Editing a nanobody against a Dokdonella DUF2384 protein

An aspartate, set in a loop just ahead of an acidic helix, marks this site on the DUF2384 domain-containing protein from Dokdonella. All structures and binding outcomes here came from computer prediction, and none was measured in an experiment.

Target: MSSVPHIAEVLALPDIHTDGDLVEAIAEGLPSATVRRLEGYGFAAAEIFSVVGPERTLRRRIGEKSPLTSREADGLVRMARIAALADDVFGDREKALRWLRKPKQHLLPGHRDTRPIDLVATEHGARLVENRLRQIQYGVFA

Starting nanobody: QVQLQESGGGLVQAGGSLRLSCAASGNISSIGRMGWYRQAPGKEREFVAAIFRSGRIRYADSVKGRFTISRDNAKNTVYLQMNSLKPEDTAVYYCASYAYTYWGQGTQVTVSS

Computed backbone of the complex, before any changes:
Amino acid sequence: MSSVPHIAEVLALPDIHTDGDLVEAIAEGLPSATVRRLEGYGFAAAEIFSVVGPERTLRRRIGEKSPLTSREADGLVRMARIAALADDVFGDREKALRWLRKPKQHLLPGHRDTRPIDLVATEHGARLVENRLRQIQYGVFA
Amino acid sequence: QVQLQESGGGLVQAGGSLRLSCAASGNISSIGRMGWYRQAPGKEREFVAAIFRSGRIRYADSVKGRFTISRDNAKNTVYLQMNSLKPEDTAVYYCASYAYTYWGQGTQVTVSS
């Protein structure tokens, strides 16, 4: 089942329905103001900058109304994907954000305390977070 | 750096047709997907249609089958052909360039019964 409708809802992108739409929109450039949707979701500025790009760069793009780069857009979409999944798993946004910020044992192999939100900065790290969320969703862990 | 100018609005009887145009100027080589939104009195602005640079198209359910969006890259113009118009299609129609967050000034469409 595609996660794109949920990503598009988080990012308020009503013309994005499918993976193909999202791929093309990223390649053409997402509006830099879309970053503010992550703030509206409840992510802290430092969390957004860690995943999407440096504060100075993002502030400049927003002021100039210039689009995000593909790398920045990938980070933005990754955060939205994790947010949408966490919302679905916990049914409560504040619980989702607290879970993402609370250190977990063995989330990153070989590490004892890793915050899920810190792993979202890379695609591989985000997949570890997604796997843990799906395990919770299907009753394996809490 | 992109400027958008809508045209083609007007008054039309229900069941009739109109063709809206949106001419883009400025740094046109950077224009990605473009589209149309509309806003009726007392309502929020709503999505109507979008067309990507590749030609991929998306429509709102309320207009699917009646409206057709198209793009003439040589003229840097996007069109919205509106057929089988209904009174509920009455609105100000806005052209948008999504990547750069540019909006036109809008063109009024009024459908009378």

Numbering runs sequentially along each chain, without an antibody scheme. The target's loop aspartate, D15, lay between P14 and H17, and the helix presented D21, E24 and E28. The binder initially met the loop with R33 of CDR1, Y98 of CDR3 and nearby framework, while CDR2 faced the helix. Each candidate was made from the working design, the best so far, and compared with it.

1. A50R made predicted binding much weaker. The binder's A50, in CDR2, had rested against target D15. Arginine might have paired with that carboxylate, but the candidate could not be placed reliably, suggesting too little room for so long a side chain.

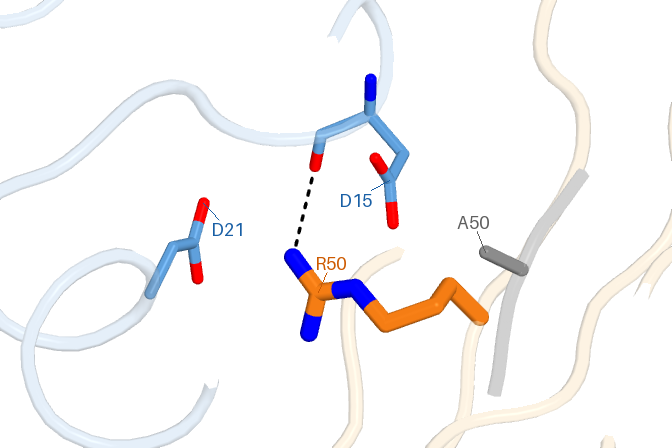
A50R is shown near target D15 and D21, with the old side chain gray, the new one orange and target residues blue. The close-ups each come from a single predicted structure, whose polar contacts are dashed; the text goes by what most predictions agree on, which may be fewer bonds.

2. With S54T/Y98A, predicted binding was weaker. The binder's S54, in CDR2, had hydrogen-bonded to target E24, and Y98 had leaned on target D15. Threonine adds a methyl beside the hydroxyl and alanine removes the ring, but with the pose uncertain, neither edit could be singled out.

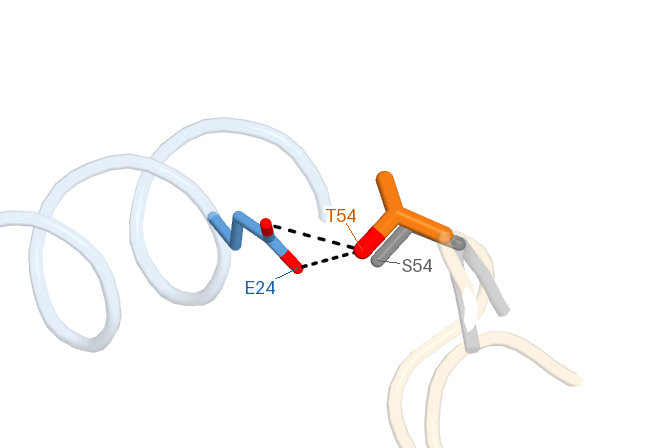
S54T is shown with target E24.

3. F52S/Y100M gave much weaker predicted binding. The binder's F52, in CDR2, had spread across target I16, D21, E24, A25 and E28, while Y100 in CDR3 lay against target S66 and P67. No dependable pose emerged. Losing the broad phenyl contact was a plausible cause, though both rings went together.

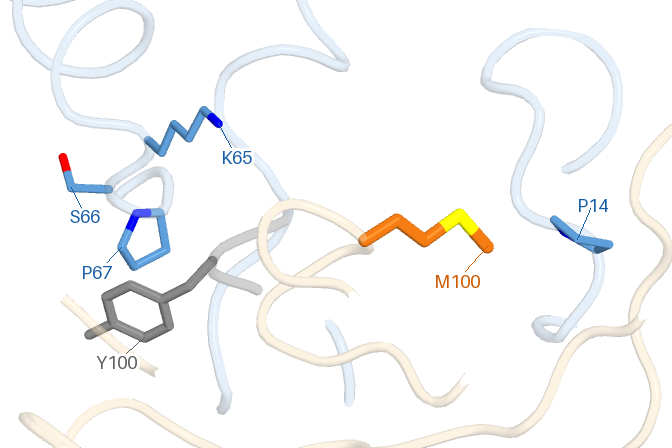
Y100M, laid onto the earlier design's pose, is shown with target P14, K65, S66 and P67.

4. R56K/Y98L strengthened predicted binding and became the working design. In CDR2, lysine kept the salt bridges to target D21 and E24 but shed arginine's packing around them. Leucine only grazed target D15 and P31. The binder's R53 also settled against target E28 as F52 left it. Charge pairing survived, but the thinner contacts at the edited positions did not explain the gain.

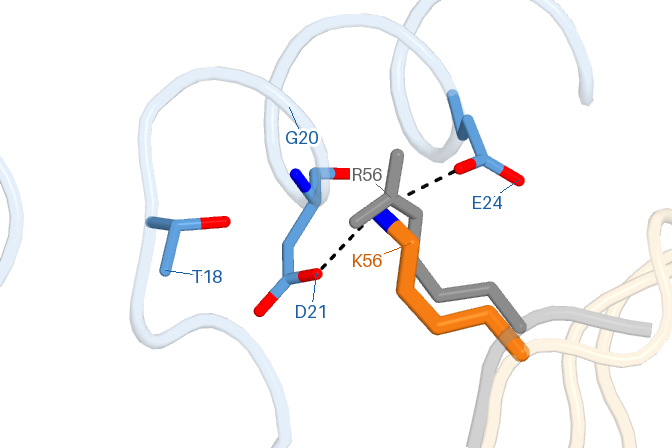
R56K is shown with target T18, G20, D21 and E24.

5. Predicted binding was stronger with R58N/T101Q, and both edits were carried forward. In CDR2, R58 had formed a salt bridge with target D21. Asparagine hydrogen-bonded to D21 and to the target's D15 backbone, while staying against H17. In CDR3, glutamine firmed up threonine's faint contact with target P31. The binder's R33 and R53 both gained salt bridges to target E28. A short amide may suit the junction of loop and helix, although the credit belonged to the pair.

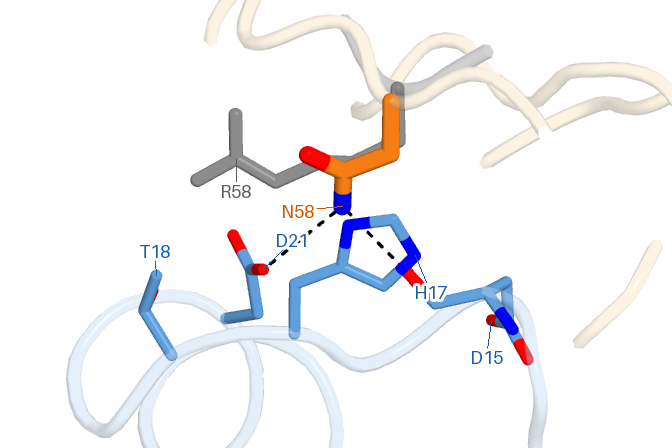
R58N is shown with target D15, H17, T18 and D21.

6. R33N/Y100R left predicted binding much weaker. The binder's R33 had linked target D15 and E28 through salt bridges and lain against A25, while Y100 had covered target P67. The candidate's placement was unreliable. Asparagine has neither the charge nor the reach to span those acids, a likely cost, though Y100R may have contributed.

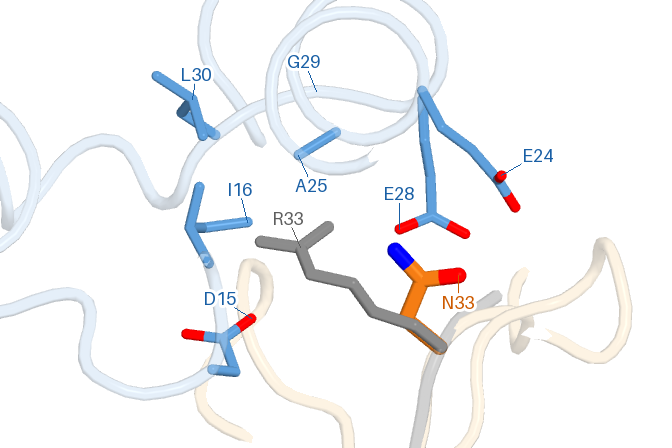
R33N, laid onto the earlier design's pose, is shown with target D15, I16, E24, A25, E28, G29 and L30.

7. L98Y/Y100Q left predicted binding about the same and was not kept. The restored tyrosine lay against target E28, whereas leucine had met D15. Glutamine gave up target P67 and merely brushed A12, while the binder's Q101 gained a hydrogen bond to the target's K65 backbone. The ring at 100 thus seemed dispensable here, pointing suspicion for the earlier losses toward binder positions 52 and 33.

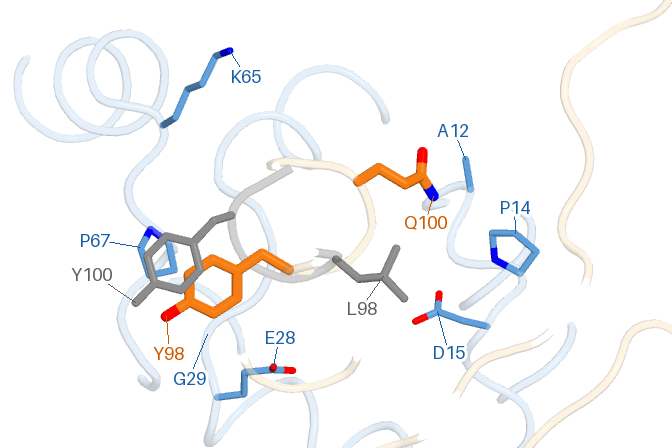
L98Y/Y100Q is shown with target A12, P14, D15, E28, G29, K65 and P67.

8. K56R/Q101D made no real difference to predicted binding, so the working design stood. Lysine had by now been pairing with target D21 alone, and arginine reached E24 as well. Aspartate only skimmed target P31, A33 and K65, and the binder's R33 and R53 lost their salt bridges to target E28. Gains and losses may have cancelled, with either basic residue serviceable at 56.

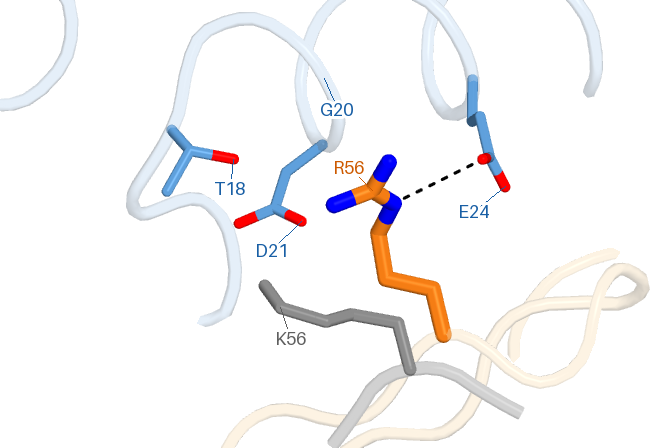
K56R is shown with target T18, G20, D21 and E24.

9. F52H alone made predicted binding much weaker. The phenyl ring had nestled against target I16, D21 and E24, and with histidine the pose became uncertain. Like serine earlier, histidine is smaller and more polar, so this patch probably needs a broad nonpolar face over the isoleucine and the carbon stems of the acids.

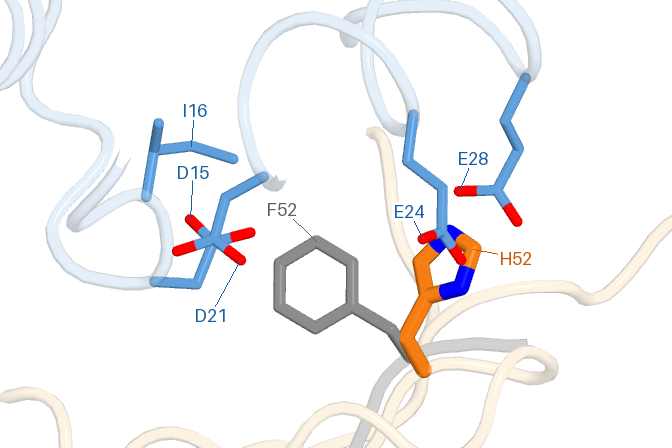
F52H, laid onto the earlier design's pose, is shown with target D15, I16, D21, E24 and E28.

10. With L98A, predicted binding was essentially unchanged, and leucine stayed. Alanine reduced the packing against target D15 to a light touch, and the binder's framework Y37 lost target P14. Bulk at 98 seemed unnecessary, which hinted that S54T had been the costlier edit in the second candidate, though the background differed.

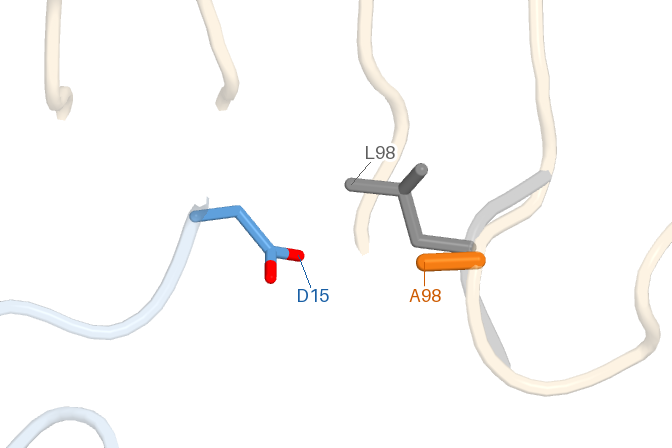
L98A is shown with target D15.

11. Predicted binding was much weaker after R33Y. Tyrosine hydrogen-bonded to target D15 and kept packing and a backbone hydrogen bond with E28, but both of arginine's salt bridges disappeared. The binder's F52 also slid away from target I16 and D21. Together with the asparagine candidate, this suggested that neutral hydrogen bonding cannot replace a positive charge between these acids.

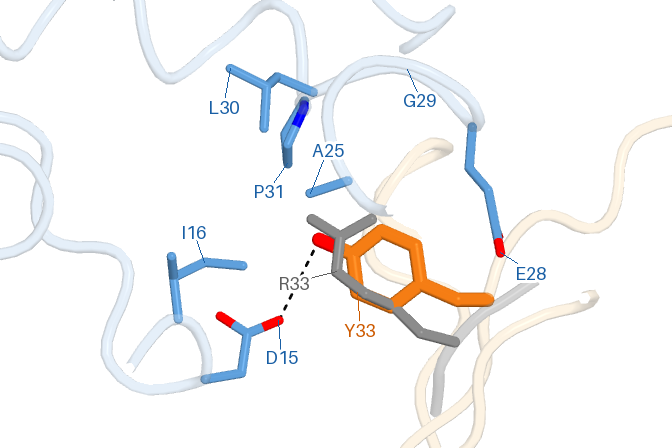
R33Y is shown with target D15, I16, A25, E28, G29, L30 and P31.

12. G32D, in CDR1, left predicted binding roughly level and was set aside. Glycine had scarcely reached target E28, whereas aspartate pressed against it. The binder's R53 lost its salt bridge to E28 but gained a backbone hydrogen bond there. Such rearrangement may explain why neighbouring negative charges carried no evident penalty.

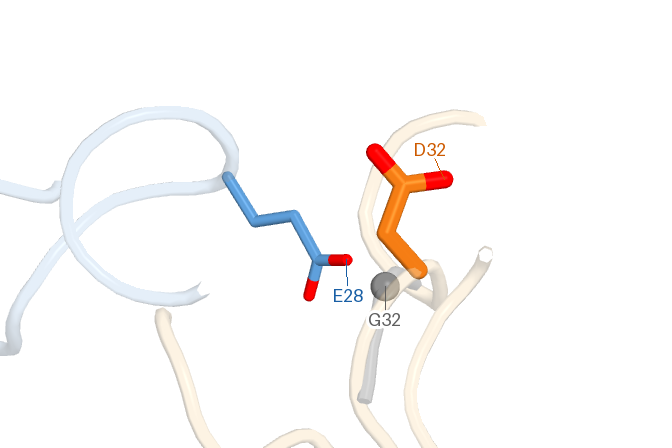
G32D is shown with target E28.

13. G32A also produced little change in predicted binding, and glycine remained. The new methyl met target E28, while the binder's R33 lost its backbone hydrogen bond to that residue. Position 32 appeared to accept small side chains without profiting from them.

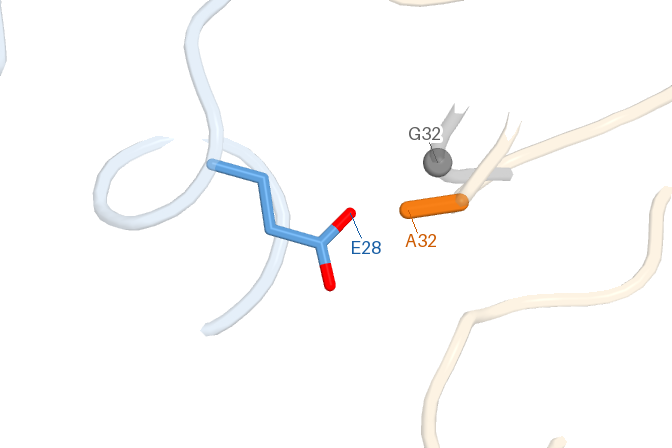
G32A is shown with target E28.

14. K56F weakened predicted binding. Phenylalanine rested against target G20 but forfeited lysine's salt bridge to D21, and a new hydrogen bond from binder N58 to target H17 did not make up for it. Since lysine and arginine had both served, positive charge was probably what mattered.

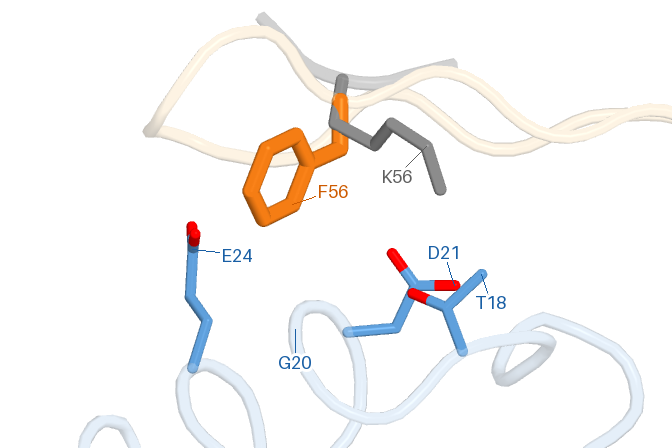
K56F is shown with target T18, G20, D21 and E24.

15. L98I gave stronger predicted binding and was kept. Isoleucine lay against target D15 much as leucine had, while the binder's Q101 gained contact with target K65 and Y37 lost target P14. Branching nearer the backbone may have steadied CDR3, but the contacts alone did not explain the improvement.

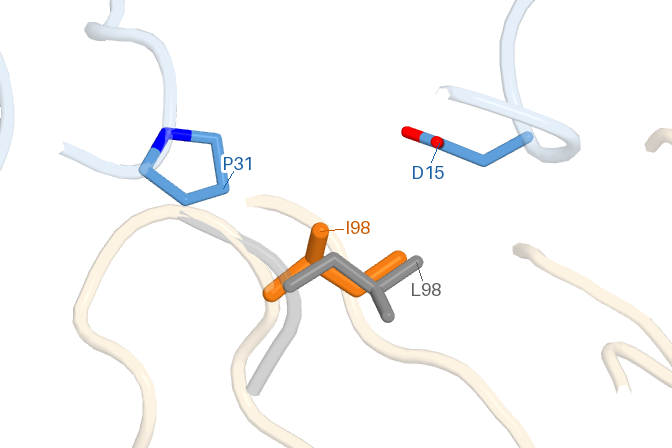
L98I is shown with target D15 and P31.

That candidate was the best overall. It carried R56K/R58N/Y98I/T101Q relative to the start, with much stronger predicted binding and a confidently modelled interface.

Final nanobody: QVQLQESGGGLVQAGGSLRLSCAASGNISSIGRMGWYRQAPGKEREFVAAIFRSGKINYADSVKGRFTISRDNAKNTVYLQMNSLKPEDTAVYYCASIAYQYWGQGTQVTVSS

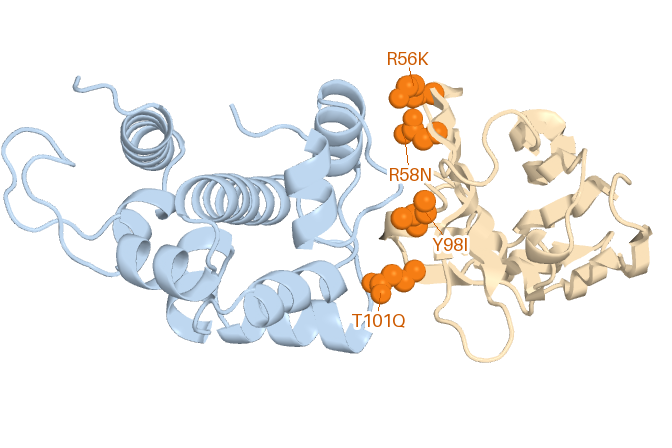
The final complex is shown with the target pale blue, the binder pale orange and side chains that differ from the start as orange spheres.

For this target, the predictions favor a binder that answers the acids with well-placed positive charge around a nonpolar ring. That means arginine at 33 spanning target D15 and E28, phenylalanine at 52 over target I16 and the helix, and lysine or arginine at 56 beside target D21. Serine at 54 supplies hydrogen bonding to target E24, and framework F47 covers target P14 and D15. Isoleucine is preferred at 98, while asparagine at 58 and glutamine at 101 are supported as a pair. Binder positions 32 and 100 appear more forgiving. The predictions argue against neutral residues at 33 or 56, smaller polar ones at 52, and arginine at 50, where a small side chain seems the safer choice.